# Mutational analysis of a nanobody designed against ribonuclease HII

The starting design is a 123-residue nanobody (VHH) that sits across a strand and the neighbouring helices of ribonuclease HII from Pseudomonadota. All structures and binding outcomes here are computed predictions, and none comes from an experiment.

Target sequence: MPQLPLFEMQTPGLIYAGVDEAGRGPLAGPVVAAAIVLYPDDPIVGVNDSKKLTERQRVKLFDEITRRAQSFAIAEATVHEIDTINILQASLLAMRRAVMAVYDQMKTQGQTLGRIHVDGNRCPDLNDPDAGFMECHALIGGDARDAAIASASILAKVTRDRLMLDMDKLYPQYEFAKHKGYPTARHRDLLIEFGACPEHRSSFAPVRAILSQSNQ

Starting design: QLQLVESGGGLVQAGGSLRLSCTASGFTSAMGWFRQGPGKEREFVASIFWAFGITYYADSVKGRFTISRDNAKNTLYLQMNSLKSEDTAVYYCAAGGFILTKSGPIPFEDYYWGKGTRVTVSS

Predicted complex (target, then binder):
């Protein structure tokens, strides 16, 4: 077979973690990141382009990925952290938490994680006195180009979706189960009707506007 | 700031039962119980990660303690059965963000903590 598959490539024999996050855009809830090391000769079929998969397909792949991966970690940054350090830094913090957990797991297996591939254009700060140097490569569109990144995308998305279903039980008036906190027309209407709840990101403009109106 | 309020501690005879409660002031993705006995370091007891229904227990309490949560009330419970004198401790509720790994959830560090509730098991 002379041509590459749907992904541009997964580097054969190279040990690295794929990293992605979910939930930078929503008005509410945490941002979730995942890091994953796949076995080089155990490709997981159907992970590419996770945005086109149905929810049922993502959940099925989630179970397969977590079973077959050499190592993975899923971590979050909370709404409080997002409001304190901003959404970009909170996303990078969640990525760092996931990467460091995978680093530690790989170390207990006798292997040193020296390389990560991150979806997007930014790398998390990996300076840590307990870890060796890790080479970071940011790949724009990486979830369509790298199987480990695509797998991380599924782990982050499925996890965040489930957290928003749990949040819906605590704050049912906002219908988080339907929009997962994204700024849909429905979510904005509910924000106007009920005001913000503690899981709304007060640093985001639409939420700040609602909170400012209550201070009149 | 997330606030955690524990209740349900008290004096109980060995072999008895107690149920601890912890109410959180906001959403958390994971919660757990830790305890500190006289002259000992704080130790992990049990945790729960709701997104996947995963629970984890210290070996010393497996089969005797059950962790659970009422999501609508944002309240964590610890049902403690067959209590022993070595279970005497201040029990702390803990909550915060999560890290889930292939080996299970990582125990909490540097999270929000309640003030604790005292459990005394008399023989």
């Amino acid at each position: 077979m002379p041509q590459l598959p749907l992904f541009e490539m997964q580097t054969p024999g190279l040990i690295y973690a794929g990293v992605d996050e979910a939930g930078r855009g929503p008005l509410a809830g945490p941002v979730v990141a995942a890091a994953i090391v796949l076995y080089p000769d155990d490709p997981i079929v159907g992970v590419n382009d996770s945005k086109k998969l149905t929810e049922r397909q993502r959940v099925k792949l989630f179970d397969e990925i977590t079973r077959r991966a050499q190592s993975f970690a899923i971590a979050e940054a909370t709404v409080h952290e997002i409001d304190t350090i901003n959404i970009l830094q909170a996303s990078l913090l969640a990525m760092r938490r996931a990467v460091m957990a995978v680093y530690d797991q790989m170390k207990t297996q006798g292997q040193t994680l020296g390389r990560i591939h991150v979806d997007g254009n930014r790398c998390p700060d990996l300076n840590d006195p307990d870890a060796g140097f890790m080479e970071c490569h940011a790949l724009i569109g990486g979830d369509a180009r790298d199987a480990a990144i695509a797998s991380a995308s599924i782990l982050a998305k499925v996890t965040r979706d489930r957290l928003m279903l749990d949040m819906d039980k605590l704050y049912p008036q906002y219908e988080f189960a339907k929009h997962k906190g994204y700024p849909t027309a429905r979510h904005r209407d509910l924000l106007i009707e009920f005001g913000a709840c503690p899981e709304h990101r007060s640093s985001f403009a639409p939420v700040r506007a609602i909170l400012s109106q209550s201070n009149q | 700031q997330l606030q955690l309020v524990e209740s349900g501690g008290g004096l109980v005879q060995a072999g008895g039962s107690l149920r601890l409660s912890c109410t959180a002031s906001g959403f958390t993705s994971a919660m757990g119980w830790f305890r500190q006995g006289p002259g000992k370091e704080r130790e992990f007891v049990a945790s729960i990660f709701w997104a996947f229904g995963i629970t984890y227990y210290a070996d010393s309490v497996k089969g005797r303690f059950t962790i659970s949560r009422d999501n609508a009330k944002n309240t964590l419970y610890l049902q403690m059965n067959s209590l022993k004198s070595e279970d005497t401790a201040v029990y702390y509720c803990a909550a915060g963000g999560f890290i889930l790994t292939k080996s299970g959830p990582i125990p909490f560090e540097d999270y929000y903590w309640g003030k604790g509730t005292r459990v005394t098991v008399s023989s």

Residues are numbered sequentially along each chain, not by an antibody scheme. Mutations are always in the binder, and each contact names the binder residue before its target partners.

The binder's Leu100 and Lys102 pair backbone to backbone with the target strand at Ile74 and Phe72, while its Phe98 lies between that strand and the helix carrying Thr159 and Leu163. Binder residues Phe27, Ala51, Phe52, Asn71 and Asn74 rest along the same helix, and the binder's Ser29 hydrogen-bonds to target Glu76. This design is the first baseline, and any variant that ranks higher takes its place.

## 1. G97Y and F98W

Gly97 only grazes target Glu76 and Thr78, whereas Phe98 packs against Ile74, Ala75, Glu76, Thr159 and Leu163. With both enlarged, the design ranks lower. Tyr97 reaches target Glu76 and Arg97, and Trp98 keeps the old partners while adding Val32 and hydrogen bonds to Glu76. These richer contacts do not explain the decline.

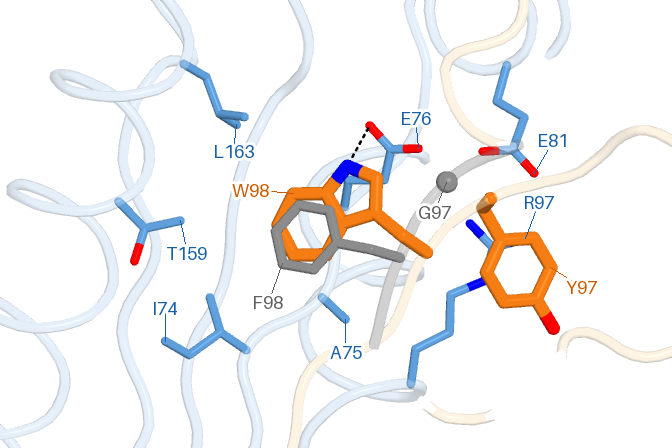
F98W and G97Y near target Ile74, Glu76, Arg97 and Leu163, with old side chains in gray, new ones in orange and target residues in blue. Dashes in these pictures mark polar contacts in a single prediction; only those that persist from model to model count as bonds in the text.

## 2. A51Y and F52W

Ala51 rests on target Arg162 and Leu163, and Phe52 on Phe62, Thr159 and Arg162. Predicted binding is weaker after these mutations. Tyr51 trades Leu163 for Asp166, Trp52 retains only Arg162, and the binder's Phe27 loses Leu163 and Asp166. The larger rings may keep the binder from settling against the helix.

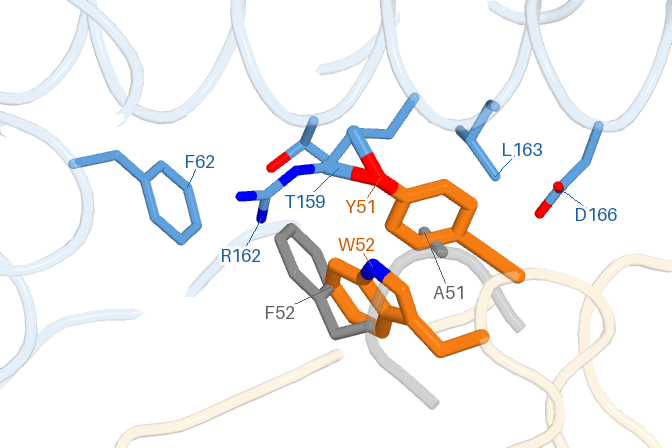
A51Y and F52W beside target Phe62, Thr159, Arg162, Leu163 and Asp166.

## 3. F27N and F98V

Phe27 covers target Leu163, Asp166, Met167 and Glu199, and Phe98 spans strand and helix. Replacing both leaves the ranking about level, so the baseline stays. Asn27 hydrogen-bonds to Glu199, while Val98 makes little contact. The pose shifts, and new hydrogen bonds involving backbone atoms link the binder to target His80 and Glu76, possibly offsetting the lost packing.

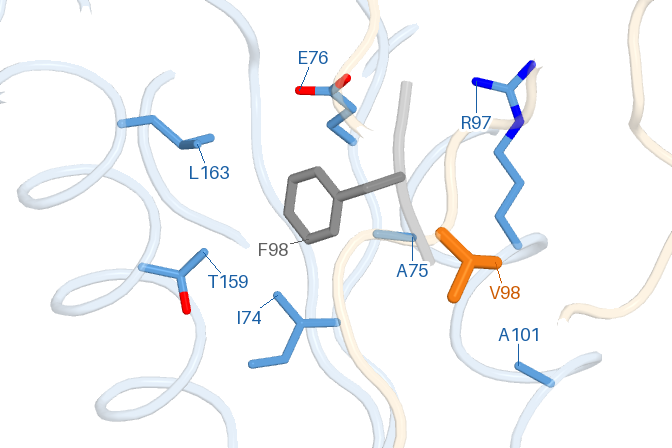
F98V with target Ile74, Ala75, Glu76, Arg97 and Ala101.

## 4. W50S

Trp50 makes only marginal contact with target Asp166. Computed binding goes up with serine, and W50S enters the baseline. Ser50 hydrogen-bonds to Asp166, and the binder's Asn71 now packs against that aspartate. The gain could come from the new bond or simply from removing a bulky, little-used ring.

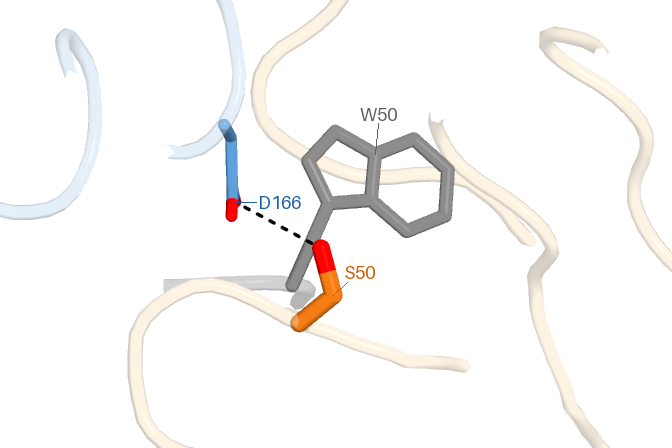
W50S beside target Asp166.

## 5. F27M and F52W

Phe27 lies on the target patch around Met167, and Phe52 on Phe62, Thr159 and Arg162. This variant ranks far lower than the baseline. Met27 finds no lasting partner, Trp52 moves to target Pro30, Leu163 and Met167, and binder Ser50 and Asn71 lose their hydrogen bonds to Asp166. Together, the mutations appear to pull this face out of register with the helix.

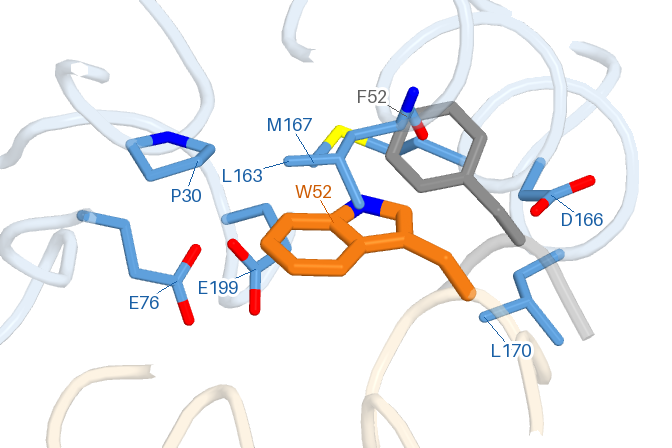
F52W, with the old binder laid onto the new pose, near target Pro30, Leu163, Asp166 and Met167.

## 6. G97D and L100H

Gly97 brushes target Glu76, and Leu100 pairs with the backbone of Ile74. Computed binding goes down. His100 preserves that pairing and packs against Phe72 and Ile74, but Asp97 places a negative charge beside Glu76, and the binder's Phe98 loses packing with Ile74 and Glu76. Charge repulsion is a plausible cause, although the histidine may contribute.

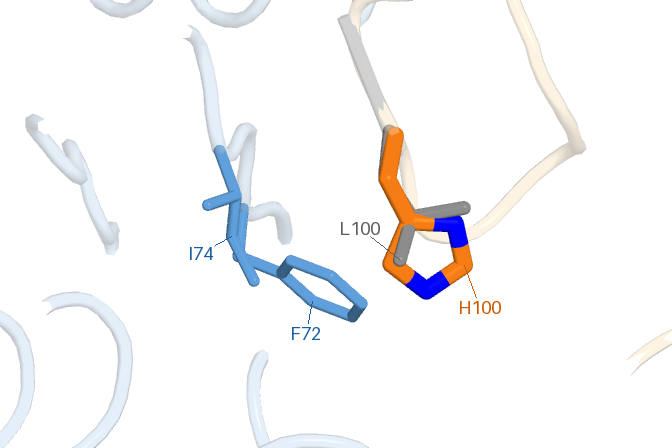
L100H beside target Phe72 and Ile74.

## 7. F27E and S29G

Phe27 supplies packing around target Asp166 and Glu199, and Ser29 supplies a hydrogen bond to Glu76. Predicted binding is much weaker with both replaced. Glu27 holds no stable contact, Gly29 scarcely reaches Glu76, and binder Ser50 and Ala51 lose hydrogen bonds to Asp166. A carboxylate probably suits this partly acidic patch poorly, and glycine has no hydroxyl to donate a bond.

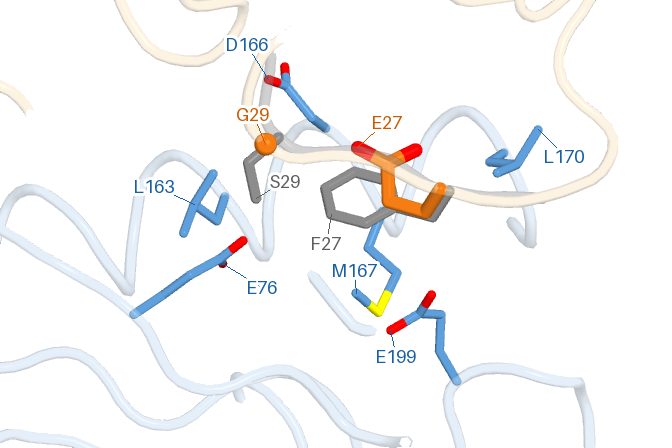
F27E and S29G with target Glu76, Asp166, Met167 and Glu199.

## 8. F52L and G97A

Phe52 contacts target Phe62, Thr159 and Arg162, while Gly97 hardly meets Glu76. The double mutant ranks higher and becomes the baseline. Leu52 keeps Phe62 and Thr159, and Ala97 packs against Glu76. Elsewhere in the binder, Phe49 gains Thr159 and Phe98 gains a backbone hydrogen bond to Glu76, though Phe27 loses Leu163. Modest nonpolar side chains may fit more closely here, but neither mutation can be credited alone.

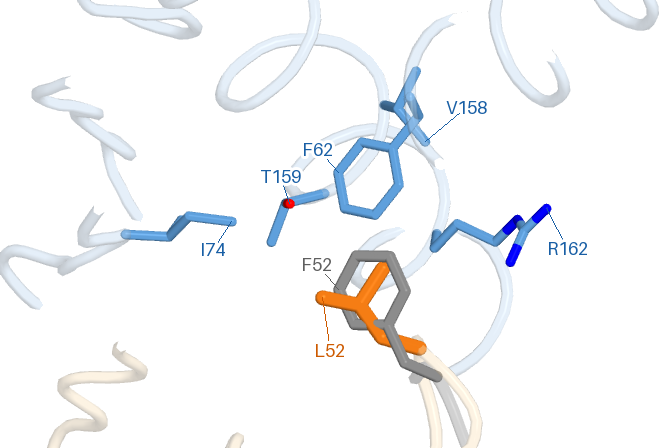
F52L among target Phe62, Ile74, Val158, Thr159 and Arg162.

## 9. S29Y and T101S

Ser29 hydrogen-bonds to target Glu76, and Thr101 both bonds to and packs against Gln105. Computed binding drops sharply. Tyr29 leans on Glu76 and Leu163 without the hydrogen bond, and Ser101 leaves Gln105, only skimming Phe72 and Ala73. The added aromatic packing apparently cannot replace these polar links.

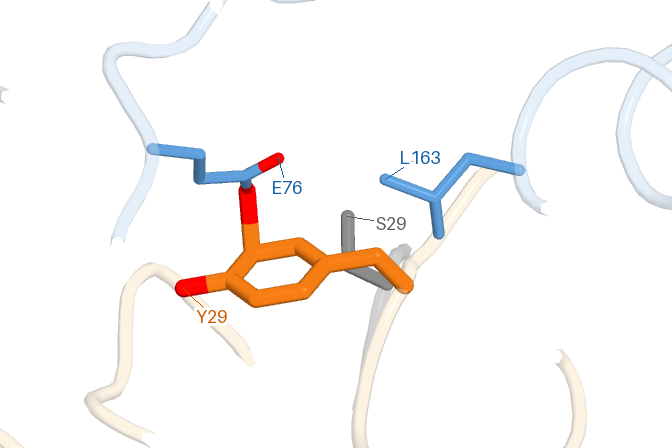
S29Y beside target Glu76 and Leu163.

## 10. S29G and F98Y

Ser29 and Phe98 both engage target Glu76, and the phenyl ring occupies a largely nonpolar site that includes Val32, Ile74 and Leu163. The resulting design ranks far lower. Gly29 has no persistent contact, and Tyr98 only brushes the strand. The site may not accommodate a tyrosine hydroxyl, although the lost serine bond could also account for the fall.

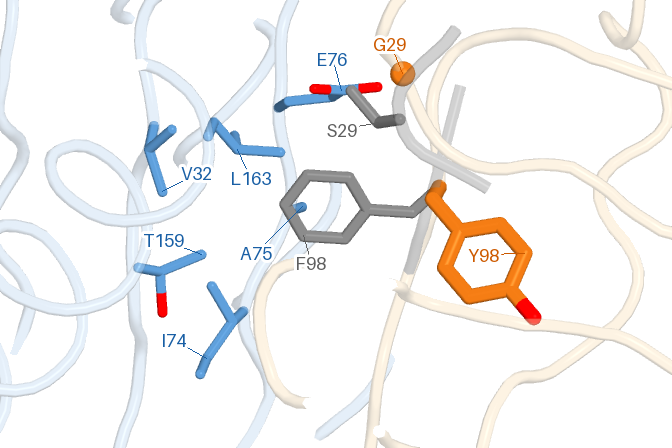
F98Y and S29G with target Val32, Ile74, Glu76 and Leu163.

## 11. S103N

Ser103 forms a hydrogen bond with target Gln105. Predicted binding is essentially unchanged with asparagine, and the baseline keeps serine. Asn103 makes only faint contact with Gln105, which suggests that this bond contributes little.

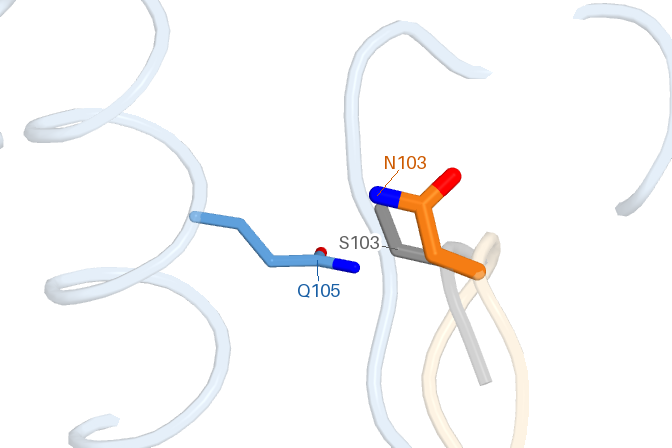
S103N beside target Gln105.

## 12. F27L and F98R

Phe27 now rests on target Asp166, Met167, Leu170 and Glu199, and Phe98 still bridges strand and helix. The mutations make predicted binding much weaker. Leu27 retains only Glu199. Arg98 forms a salt bridge with Glu76 but gives up the nonpolar partners, and binder Phe49, Asn71 and Asn74 lose helix contacts. The charge pair seems a poor exchange for so much packing.

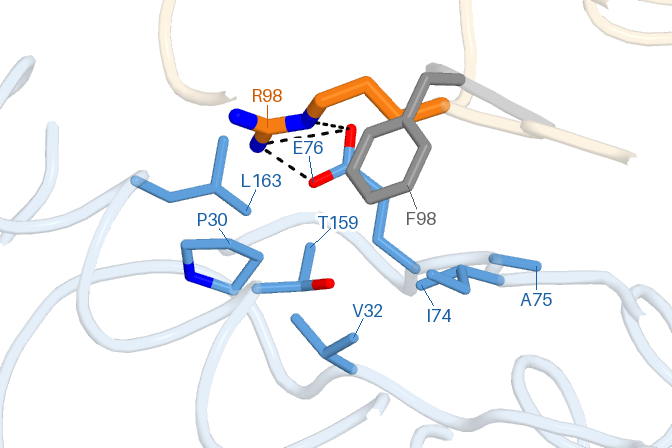
F98R with target Val32, Ile74, Glu76, Thr159 and Leu163.

## 13. G96P and K102I

Gly96 lightly touches target Glu76. Lys102 hydrogen-bonds to the backbones of Arg67 and Ala69, and both pairs with and packs against Phe72. The variant ranks below the baseline. Pro96 has no stable partner, Ile102 exchanges the lysine's bonds for packing with Ala73 and Ala101, and the binder's Ser29 loses its bond to Glu76. The missing lysine anchor, the rigidity of proline, or both may be responsible.

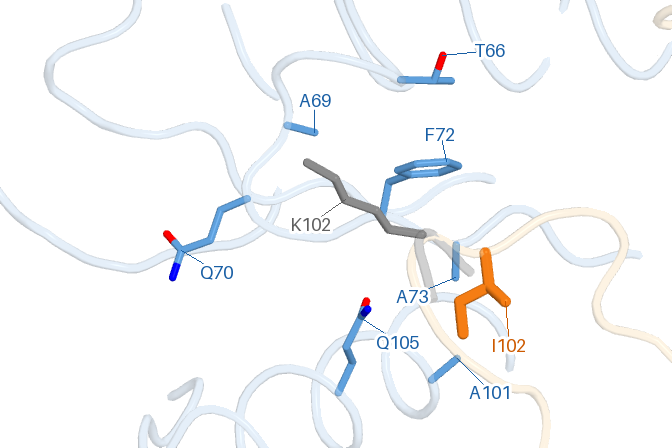
K102I with target Ala69, Phe72, Ala73 and Ala101.

## 14. S50E and P107I

Ser50 hydrogen-bonds to target Asp166, while Pro107 has no regular contact with the target. Computed binding goes up, and both mutations join the baseline. Glu50 only grazes Asp166 and Ile107 remains unengaged, so their own contacts do not explain the gain. The effect may be indirect: binder Ser29 gains packing with Leu163 and Leu100 with Ile74, though Phe98 loses Thr159. The Ser50 bond appears dispensable, hinting that tryptophan removal matters more in trial 4.

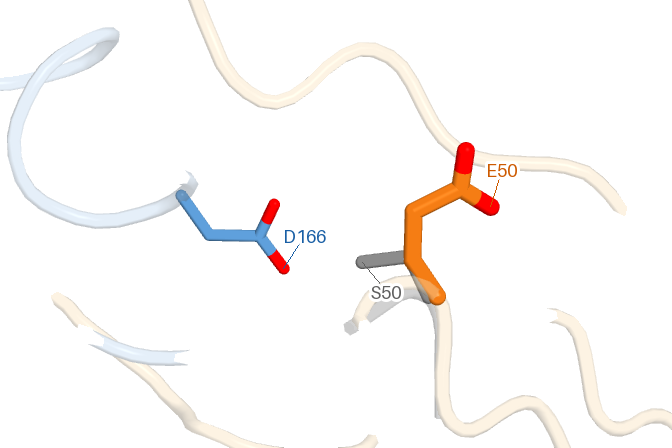
S50E beside target Asp166.

## 15. F49L and L52F

Phe49 lies against target Thr159 and Leu163, and Leu52 against Phe62 and Thr159. Swapping the two residue types weakens predicted binding. Phe52 regains Arg162, but Leu49 scarcely reaches Leu163, and the binder's Ala51 loses that partner. An aromatic ring seems more useful at position 49 than at 52.

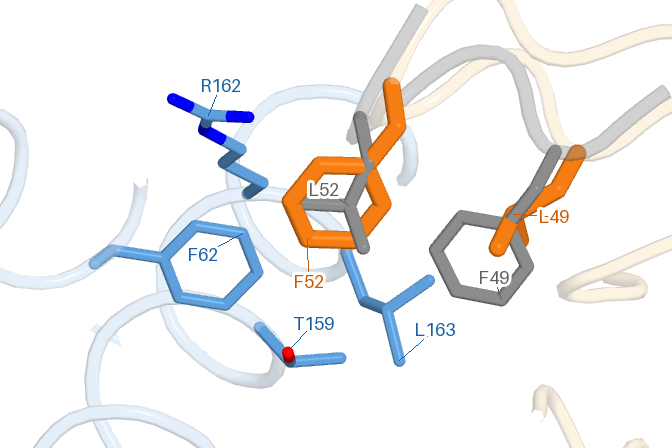
L52F and F49L with target Phe62, Thr159, Arg162 and Leu163.

## 16. G96L

Gly96 has only a glancing contact with target Glu76. With leucine as the sole change, the design ranks far lower. Leu96 touches Glu76 just as lightly, so the contacts offer no explanation. Glycine may permit a loop shape or tight internal fit that neither leucine nor the proline of trial 13 allows.

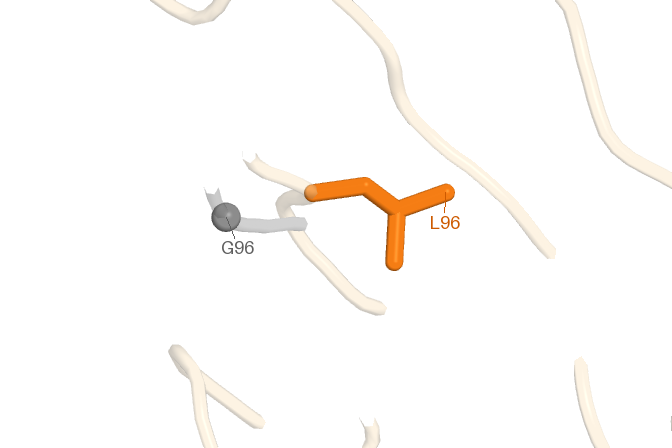
G96L, with no target residue close enough to be drawn.

## Final design and interface preferences

The best design is the baseline from trial 14. It carries W50E, F52L, G97A and P107I relative to the start, ranks far higher than that design and has a confidently predicted interface.

Final design: QLQLVESGGGLVQAGGSLRLSCTASGFTSAMGWFRQGPGKEREFVASIFEALGITYYADSVKGRFTISRDNAKNTLYLQMNSLKSEDTAVYYCAAGAFILTKSGPIIFEDYYWGKGTRVTVSS

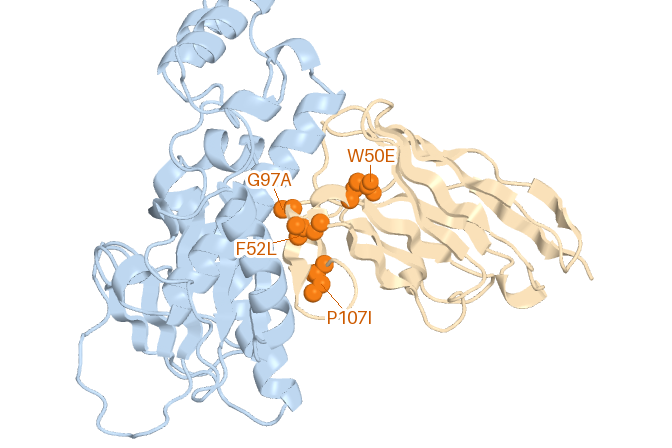
The final complex, with the target in pale blue, the binder in pale orange and side chains that differ from the start as orange spheres.

The predictions favor a binder that pairs with the target strand through the backbones of positions 98, 100 and 102 while covering the adjacent helix with nonpolar side chains. The preferred binder residues are phenylalanine at 27, 49 and 98, leucine at 52 and alanine at 51 and 97. Polar anchors complete the interface: binder Ser29 to target Glu76, Asn71 to Asp166, and Lys102 to the backbones of Arg67 and Ala69. Most of these preferences rest on paired mutations, and Phe27 and Phe98 can be replaced together at little cost in one shifted pose.

Single mutations give the clearest guidance, favoring glycine at binder position 96 and removal of tryptophan at 50, while 103 accepts serine or asparagine. The predictions disfavor designs that replace Ser29, place tyrosine at 51 or 97 or tryptophan at 52, or put an acidic side chain at 27 or 97, near the target's own carboxylates.